# Minibinder variants against Rhodococcus inorganic pyrophosphatase

The target is inorganic pyrophosphatase from Rhodococcus.

Target sequence: MSEDLFSALDHLAATSTVVIDRPRGSAHPRYPAAIYPLDYGYLDGTVSADGDGIDLFRGSAVGNGVVAMAVIADIDKKDVEVKILLDCTADEIGTAAAFLRDTLGLGITVLRREVS

Starting binder sequence: GYMMKLRELQRLQRKKARLRKKHAVIVKEFVKKRGEMEEKGASPADKAEFARINARFAASHGKIEVVKAKERKVIKQMAEILAAILNQ

In silico complex, binder last:
């Protein structure tokens, strides 16, 4: 059932421009002590709930596609957000999750793509 | 009226696009400096320059966020105008 979602996300990623606007090693704009552990950006040409493109982390495993998604409850925006995990290794999925949960203090869950 | 707000939204969207182009330049500087430091190691001077790039990044992001906040306000005002028209 989740494969239909991940296949659609692969299609969106393949047909959209990936824009990295917070590269690995950059500081979070509001919390300078929070350093992005992976490239972070969005899919230009898509629309998320805040009206900008779908947010993403990009890993080192070129060609893996969309391997997970983080679902976040954002209390400040009063919204539920999705961040896709593009081209991530299993370790990088964990790294992105720890950044969101532990460094940024967000209420999250991670939905991993099933390997078939 | 509604058309005045639509023109305002379009101006904000153009401003946001210009700011994002400037932001992309800062990202390129960041990636270049990061790559140099990863290849050669990071001196204290390298770390200080990297901190300055990060400050420029934060300032650039802040400008974009101000425009995004103005966009949200204009969209809300347009929705209010439409609701008033539909309730007449």
């Amino acid at each position: 059932m989740s494969e239909d979602l991940f296949s659609a996300l692969d299609h969106l990623a393949a047909t959209s421009t990936v824009v990295i606007d917070r590269p690995r090693g950059s500081a979070h704009p509001r919390y300078p002590a929070a350093i992005y552990p992976l490239d972070y950006g969005y899919l230009d040409g898509t629309v998320s709930a805040d009206g900008d493109g779908i947010d993403l982390f990009r890993g080192s495993a070129v060609g893996n596609g969309v391997v997970a998604m983080a679902v976040i409850a954002d209390i400040d925006k009063k919204d539920v957000e999705v961040k896709i995990l593009l081209d991530c290794t299993a370790d990088e999925i964990g790294t992105a999750a720890a950044f969101l949960r532990d460094t940024l203090g967000l209420g999250i869950t991670v939905l991993r793509r099933e390997v078939s | 009226g509604y058309m005045m707000k639509l023109r305002e939204l379009q101006r904000l969207q153009r401003k946001k696009a210009r700011l994002r182009k400037k932001h992309a330049v800062i990202v390129k500087e960041f990636v270049k400096k990061r790559g140099e430091m990863e290849e050669k190691g990071a001196s204290p001077a390298d770390k200080a320059e990297f901190a300055r790039i990060n400050a420029r990044f934060a300032a650039s992001h802040g400008k974009i966020e101000v425009v995004k906040a103005k966009e949200r306000k204009v969209i809300k005002q347009m929705a209010e105008i439409l609701a008033a028209i539909l309730n007449q």

All structures here are models, and each swap's effect on binding is calculated rather than measured.

## Helix 1 and the target loop around P23

With the starting binder as the reference, the first design makes the swap V27R, and predicted affinity is lower. V27, on the binder's first helix, rests against target D21 and P23. With arginine there, the complex cannot be modelled reliably, so there are no new contacts to inspect. Possibly a long, charged side chain is hard to fit beside the proline ring.

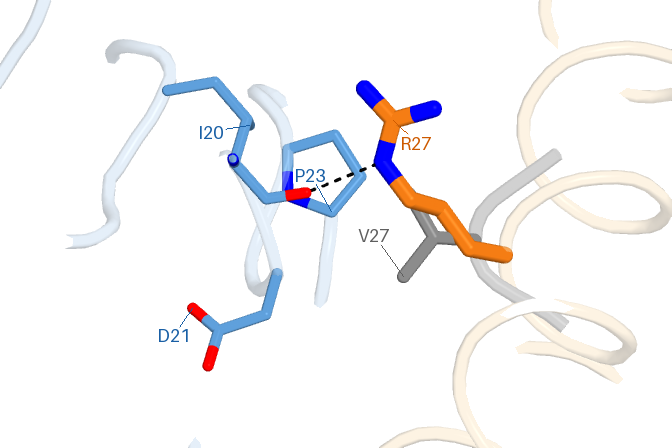
Binder swap V27R, with the old side chain in gray, the new one in orange, and target I20, D21 and P23 in blue. Dashes in these pictures mark polar contacts in a single prediction; the text goes by what most predictions agree on, which may be fewer bonds.

V27H leaves predicted affinity about the same, so valine stays. Histidine only grazes target I20 and P23. Binder K16 and R20 lose their salt bridges to target D52, and binder H23 loses its hydrogen bond to the target D21 backbone. Meanwhile binder N54 gains contacts along target G25, S26 and A27, which may offset those losses.

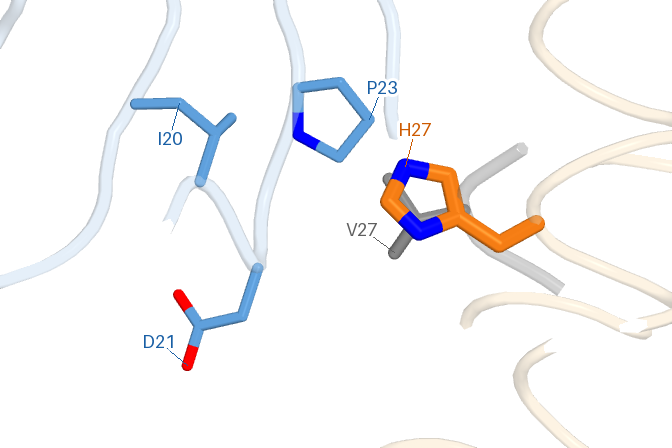
V27H on the binder, shown with target I20, D21 and P23.

F30D is predicted to bind far more weakly. In the reference, the binder's phenylalanine lies across target P23, G25 and S26, while the aspartate design yields no dependable placement. Proline and glycine offer surfaces that a flat ring can cover, and a small, strongly hydrated carboxylate is probably a poor substitute.

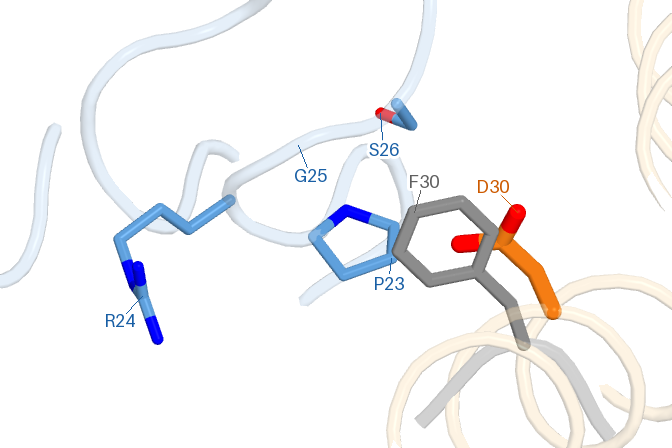
The binder's F30D swap beside target P23, R24, G25 and S26.

The calculation is about neutral on H23R, and the swap is not kept. Binder H23 leans on target D21 and hydrogen-bonds to its backbone. Arginine stays against that residue but trades the backbone bond for a salt bridge, and adds a hydrogen bond to target Y42. Binder K16, however, loses its bridge to target D52. Attractive new contacts need not add up to a net gain.

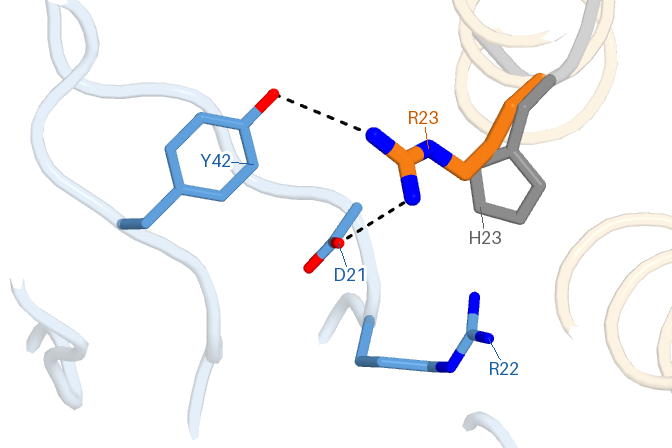
Binder H23R with target D21, R22 and Y42.

With V27M, predicted binding is essentially unchanged, and the reference stands. Methionine covers target D21 and P23, as valine does. Binder N54 again gains contacts with target G25 through A27, while binder H23 lets go of target D21 and binder K16 of target D52. A flexible, uncharged side chain seems acceptable here, without offering an advantage.

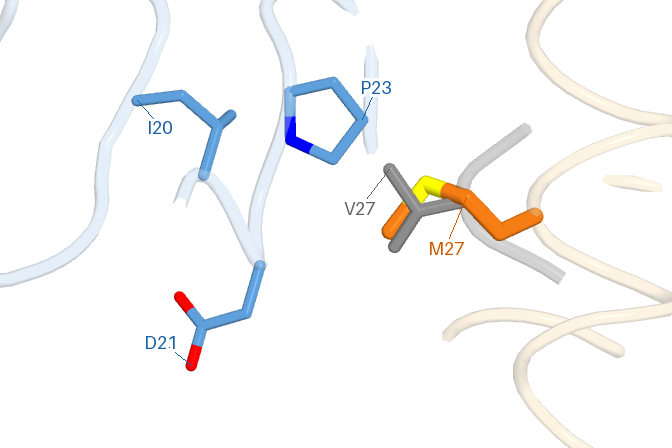
V27M in the binder, next to target I20, D21 and P23.

R20Y is computed to be unfavorable. The salt bridge from binder R20 to target D52 becomes a tyrosine hydrogen bond, and binder H61 picks up contact with target R22. A neutral hydroxyl presumably cannot replace the attraction between opposite charges.

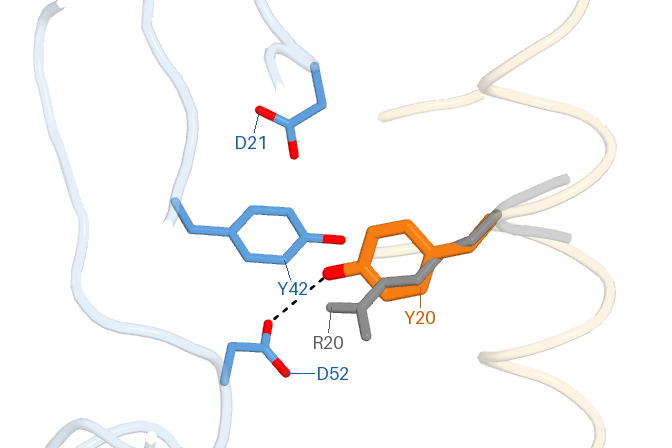
Binder swap R20Y and target residues D21, Y42 and D52.

F30Q is strongly disfavored by the calculation. The binder gives up its ring over target P23, G25 and S26, and no trustworthy model of the complex emerges. Since glutamine is neutral, charge alone is unlikely to explain the aspartate result. What both swaps share is the replacement of a broad aromatic face with a polar group.

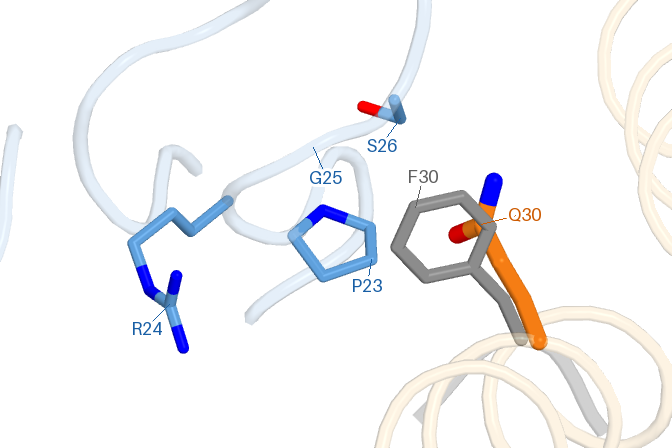
F30Q on the binder, with the target loop from P23 to S26.

Predicted affinity is also lower for F30H, though the drop is smaller than with aspartate or glutamine. Histidine preserves the contacts with target P23, G25 and S26, and binder H61 gains one with target R22. This suggests that a flat ring supplies the shape the loop needs, while the larger, more hydrophobic phenylalanine suits it better. F30 stays.

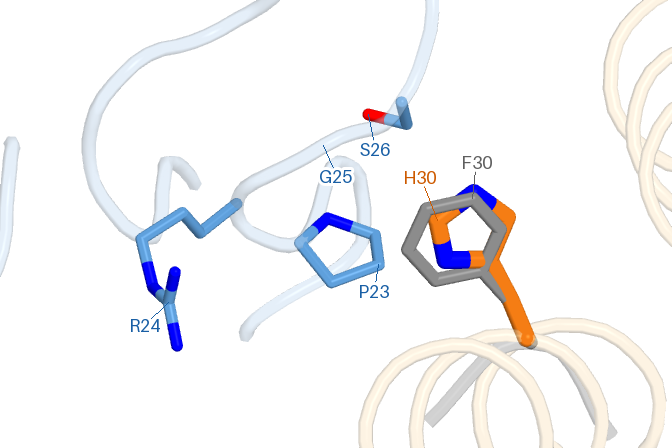
Binder F30H alongside target P23, R24, G25 and S26.

## Helix 2 near target R22 and P29

H61N is predicted to boost binding, and this design becomes the reference. On the binder's second helix, asparagine sits against target P29 just as histidine does. The new feature is one turn away, where binder E65 forms a salt bridge with target R22. The smaller side chain may leave room for that pair to meet, making the benefit indirect.

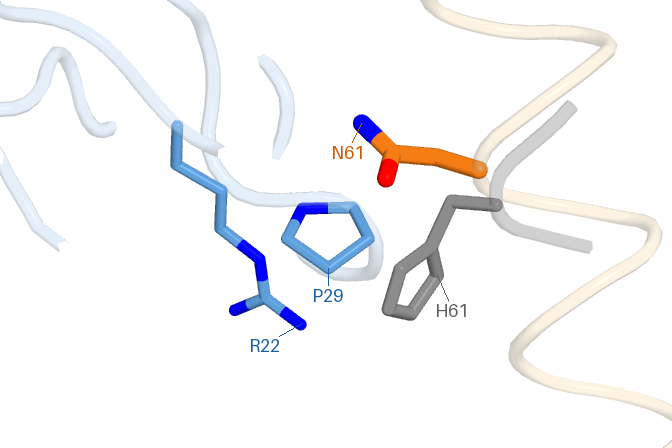
The H61N swap on the binder, with target R22 and P29.

## Helix 1 near target Y42 and D52

Made on the reference carrying N61, R20V is predicted to diminish binding. In this background, binder R20 lies against target Y42 as well as pairing with target D52. Valine makes only glancing contact with the tyrosine and has no charge to offer the aspartate. Together with R20Y, this points to a need for both reach and positive charge.

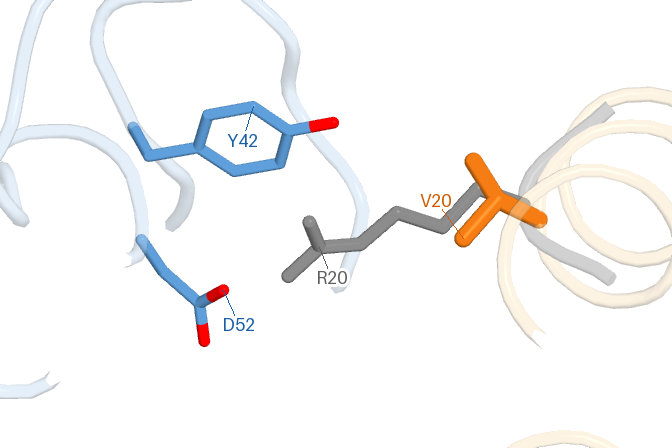
Binder R20V shown with target Y42 and D52.

K16H makes no appreciable difference to predicted affinity and is not carried forward. The binder lysine's salt bridge to target D52 dwindles to a faint contact, while binder K68 settles against that aspartate. K16 appears more dispensable than R20, perhaps because other basic binder residues already serve the same target charge.

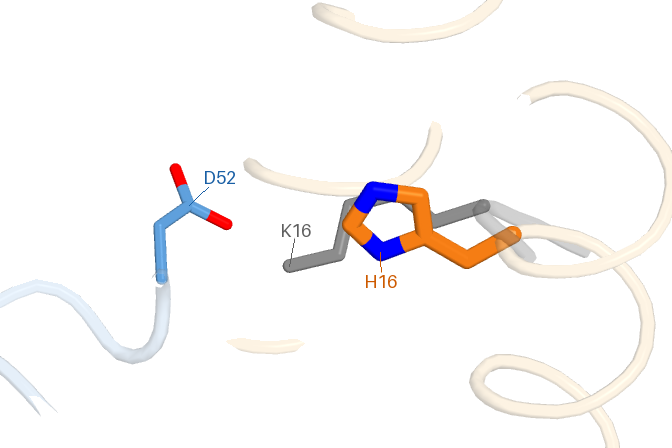
K16H on the binder, opposite target D52.

## Helix 1 along target P23 and R24

The V27W design is predicted to bind more weakly. Tryptophan keeps valine's contacts with target D21 and P23 and extends to target I20, and binder N54 gains contacts too. But binder H23, V31 and F57 no longer rest against target D21, P23 and R22, respectively. The bulky ring seems to displace its neighbors. That fits a position that tolerates histidine and methionine but not the still larger arginine or tryptophan.

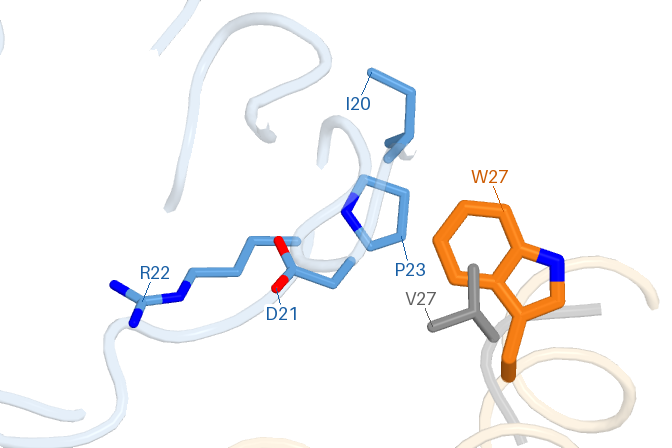
Binder V27W among target I20, D21, R22 and P23.

For E38K, predicted affinity is far lower. Binder E38 forms a salt bridge with target R24, and lysine puts a positive charge beside that arginine instead. Turning an attraction into a repulsion is the likely reason for so large a penalty.

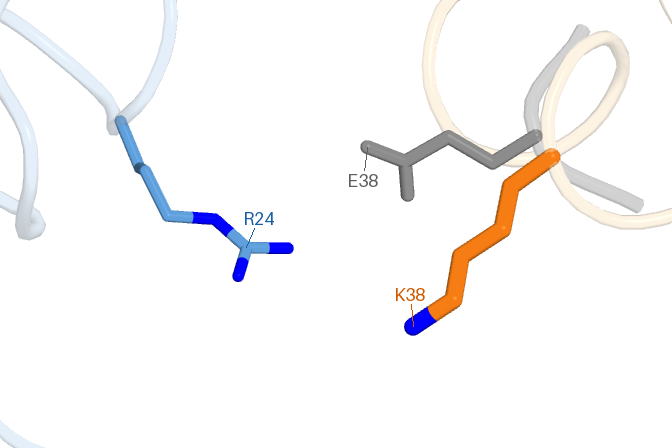
The binder's E38K swap and target R24.

E38D is disfavored by the calculation too, though less severely. Aspartate retains the salt bridge to target R24, so the contacts alone do not explain the loss. Being one methylene shorter than glutamate, it may reach the arginine with poorer geometry. The reference keeps E38.

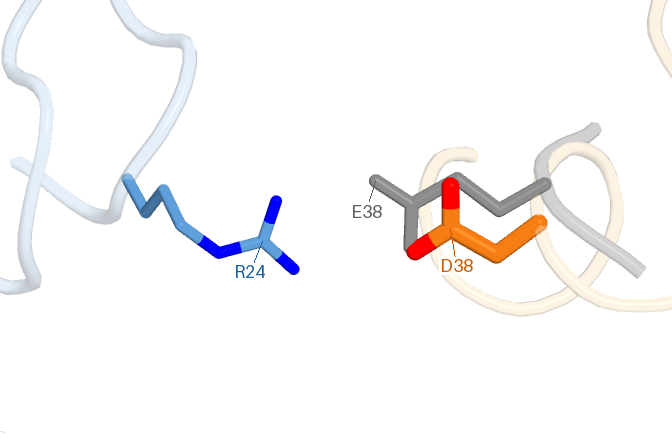
E38D on the binder, facing target R24.

V31F is computed to be highly unfavorable. Binder V31 rests on target P23. Phenylalanine keeps that contact and adds target I20, but binder V27 loses its hold on the proline. The larger side chain may act as a wedge, spoiling the close fit between helix and loop even as it touches more of the target.

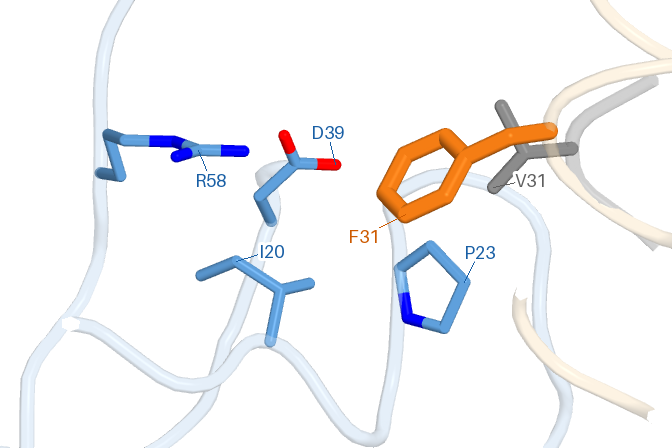
Binder V31F with target I20, P23, D39 and R58.

R34E comes out roughly level in predicted binding, so arginine remains. Binder R34 lies along target R24 and hydrogen-bonds to its backbone, at the price of bringing like charges together. Glutamate only brushes target R24 and G25. The lost contacts and the relief from repulsion may approximately cancel.

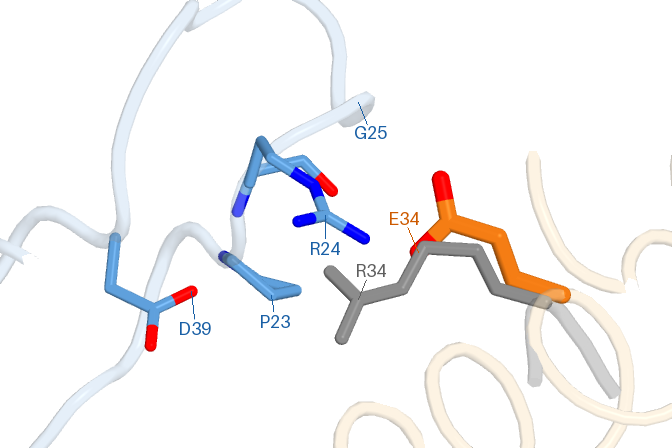
R34E in the binder, near target P23, R24, G25 and D39.

V31A lowers predicted affinity. Where the binder's valine meets target P23, alanine makes no consistent contact with the target. With both a larger and a smaller residue disfavored, position 31 seems to have a narrow size preference, and valine is retained.

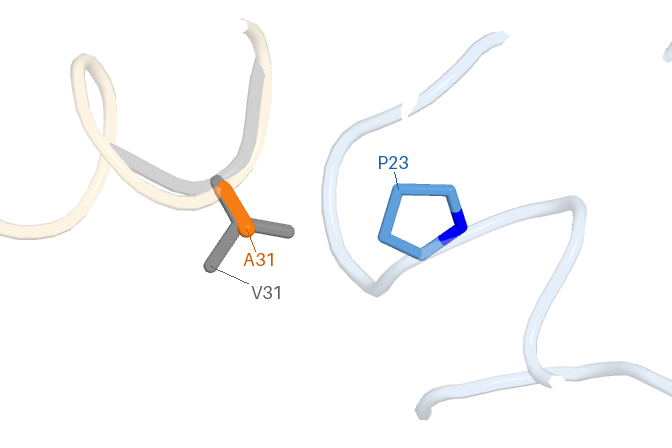
Binder swap V31A beside target P23.

## Helix 2 opposite the target's D50 and R22 loops

I75R is favored by the calculation and joins N61 in the new reference. Binder I75 has no lasting contact with the target, whereas arginine just reaches target D50 and G51. Such light contact does not explain the gain well. Longer-range attraction to the acidic loop containing target D50 and D52 is plausible, although the new arginine forms no salt bridge in the model.

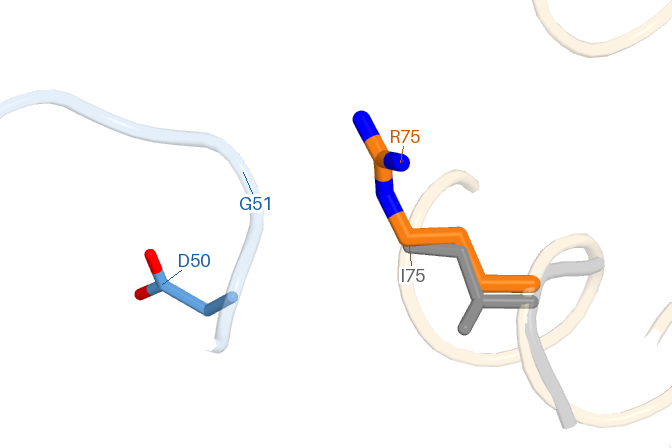
I75R on the binder, with target D50 and G51.

Added to the reference carrying R75, N61D is predicted to bind more tightly and is kept. The binder's asparagine rests against target P29, while aspartate instead forms a salt bridge with target R22. The two side chains are nearly the same size, so the added negative charge is the likely cause. Binder E65 also pairs with that arginine, giving it an acidic patch to sit against.

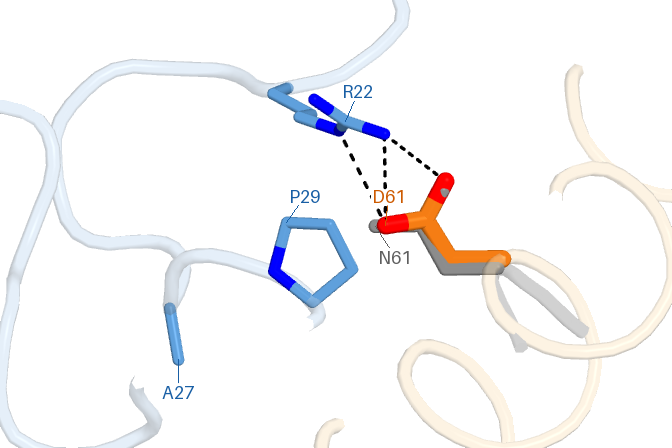
Binder N61D shown with target R22, A27 and P29.

## The interface as a whole

The top-ranked design carries H61D/I75R relative to the starting binder, with position 61 passing through asparagine. Its predicted affinity is far higher than that of the start, and its interface is modelled with confidence.

Final binder sequence: GYMMKLRELQRLQRKKARLRKKHAVIVKEFVKKRGEMEEKGASPADKAEFARINARFAASDGKIEVVKAKERKVRKQMAEILAAILNQ

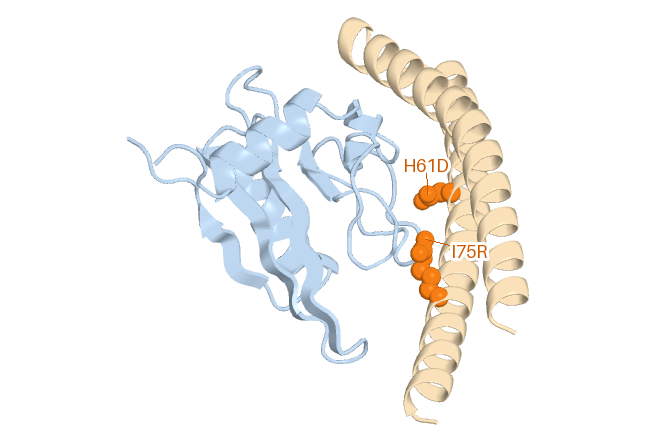
The whole final complex, with the target in pale blue, the binder in pale orange, and the side chains changed by H61D/I75R as orange spheres.

The predictions favor a closely fitted hydrophobic patch around target P23, built from binder V27, F30 and V31. Position 30 needs an aromatic ring, with phenylalanine ahead of histidine and far ahead of aspartate or glutamine. Position 31 prefers valine's compact shape to either alanine or phenylalanine. Position 27 accepts medium-sized replacements, but arginine and tryptophan are best avoided. Binder F57 also lies against this loop, though no swap tests it.

Around that patch, the calculations favor complementary charges with enough reach: binder E38 for target R24, binder D61 alongside E65 for target R22, and binder R20 for target D52. Arginine is also favored at binder position 75, near target D50. Binder positions 16, 23 and 34 each tolerate the one alternative tried, despite their contacts in the model.

The largest predicted penalties come from removing the ring at binder position 30, crowding position 31 and reversing the charge at position 38. Shortening the acid at position 38 or giving up the positive charge at position 20 is also disfavored.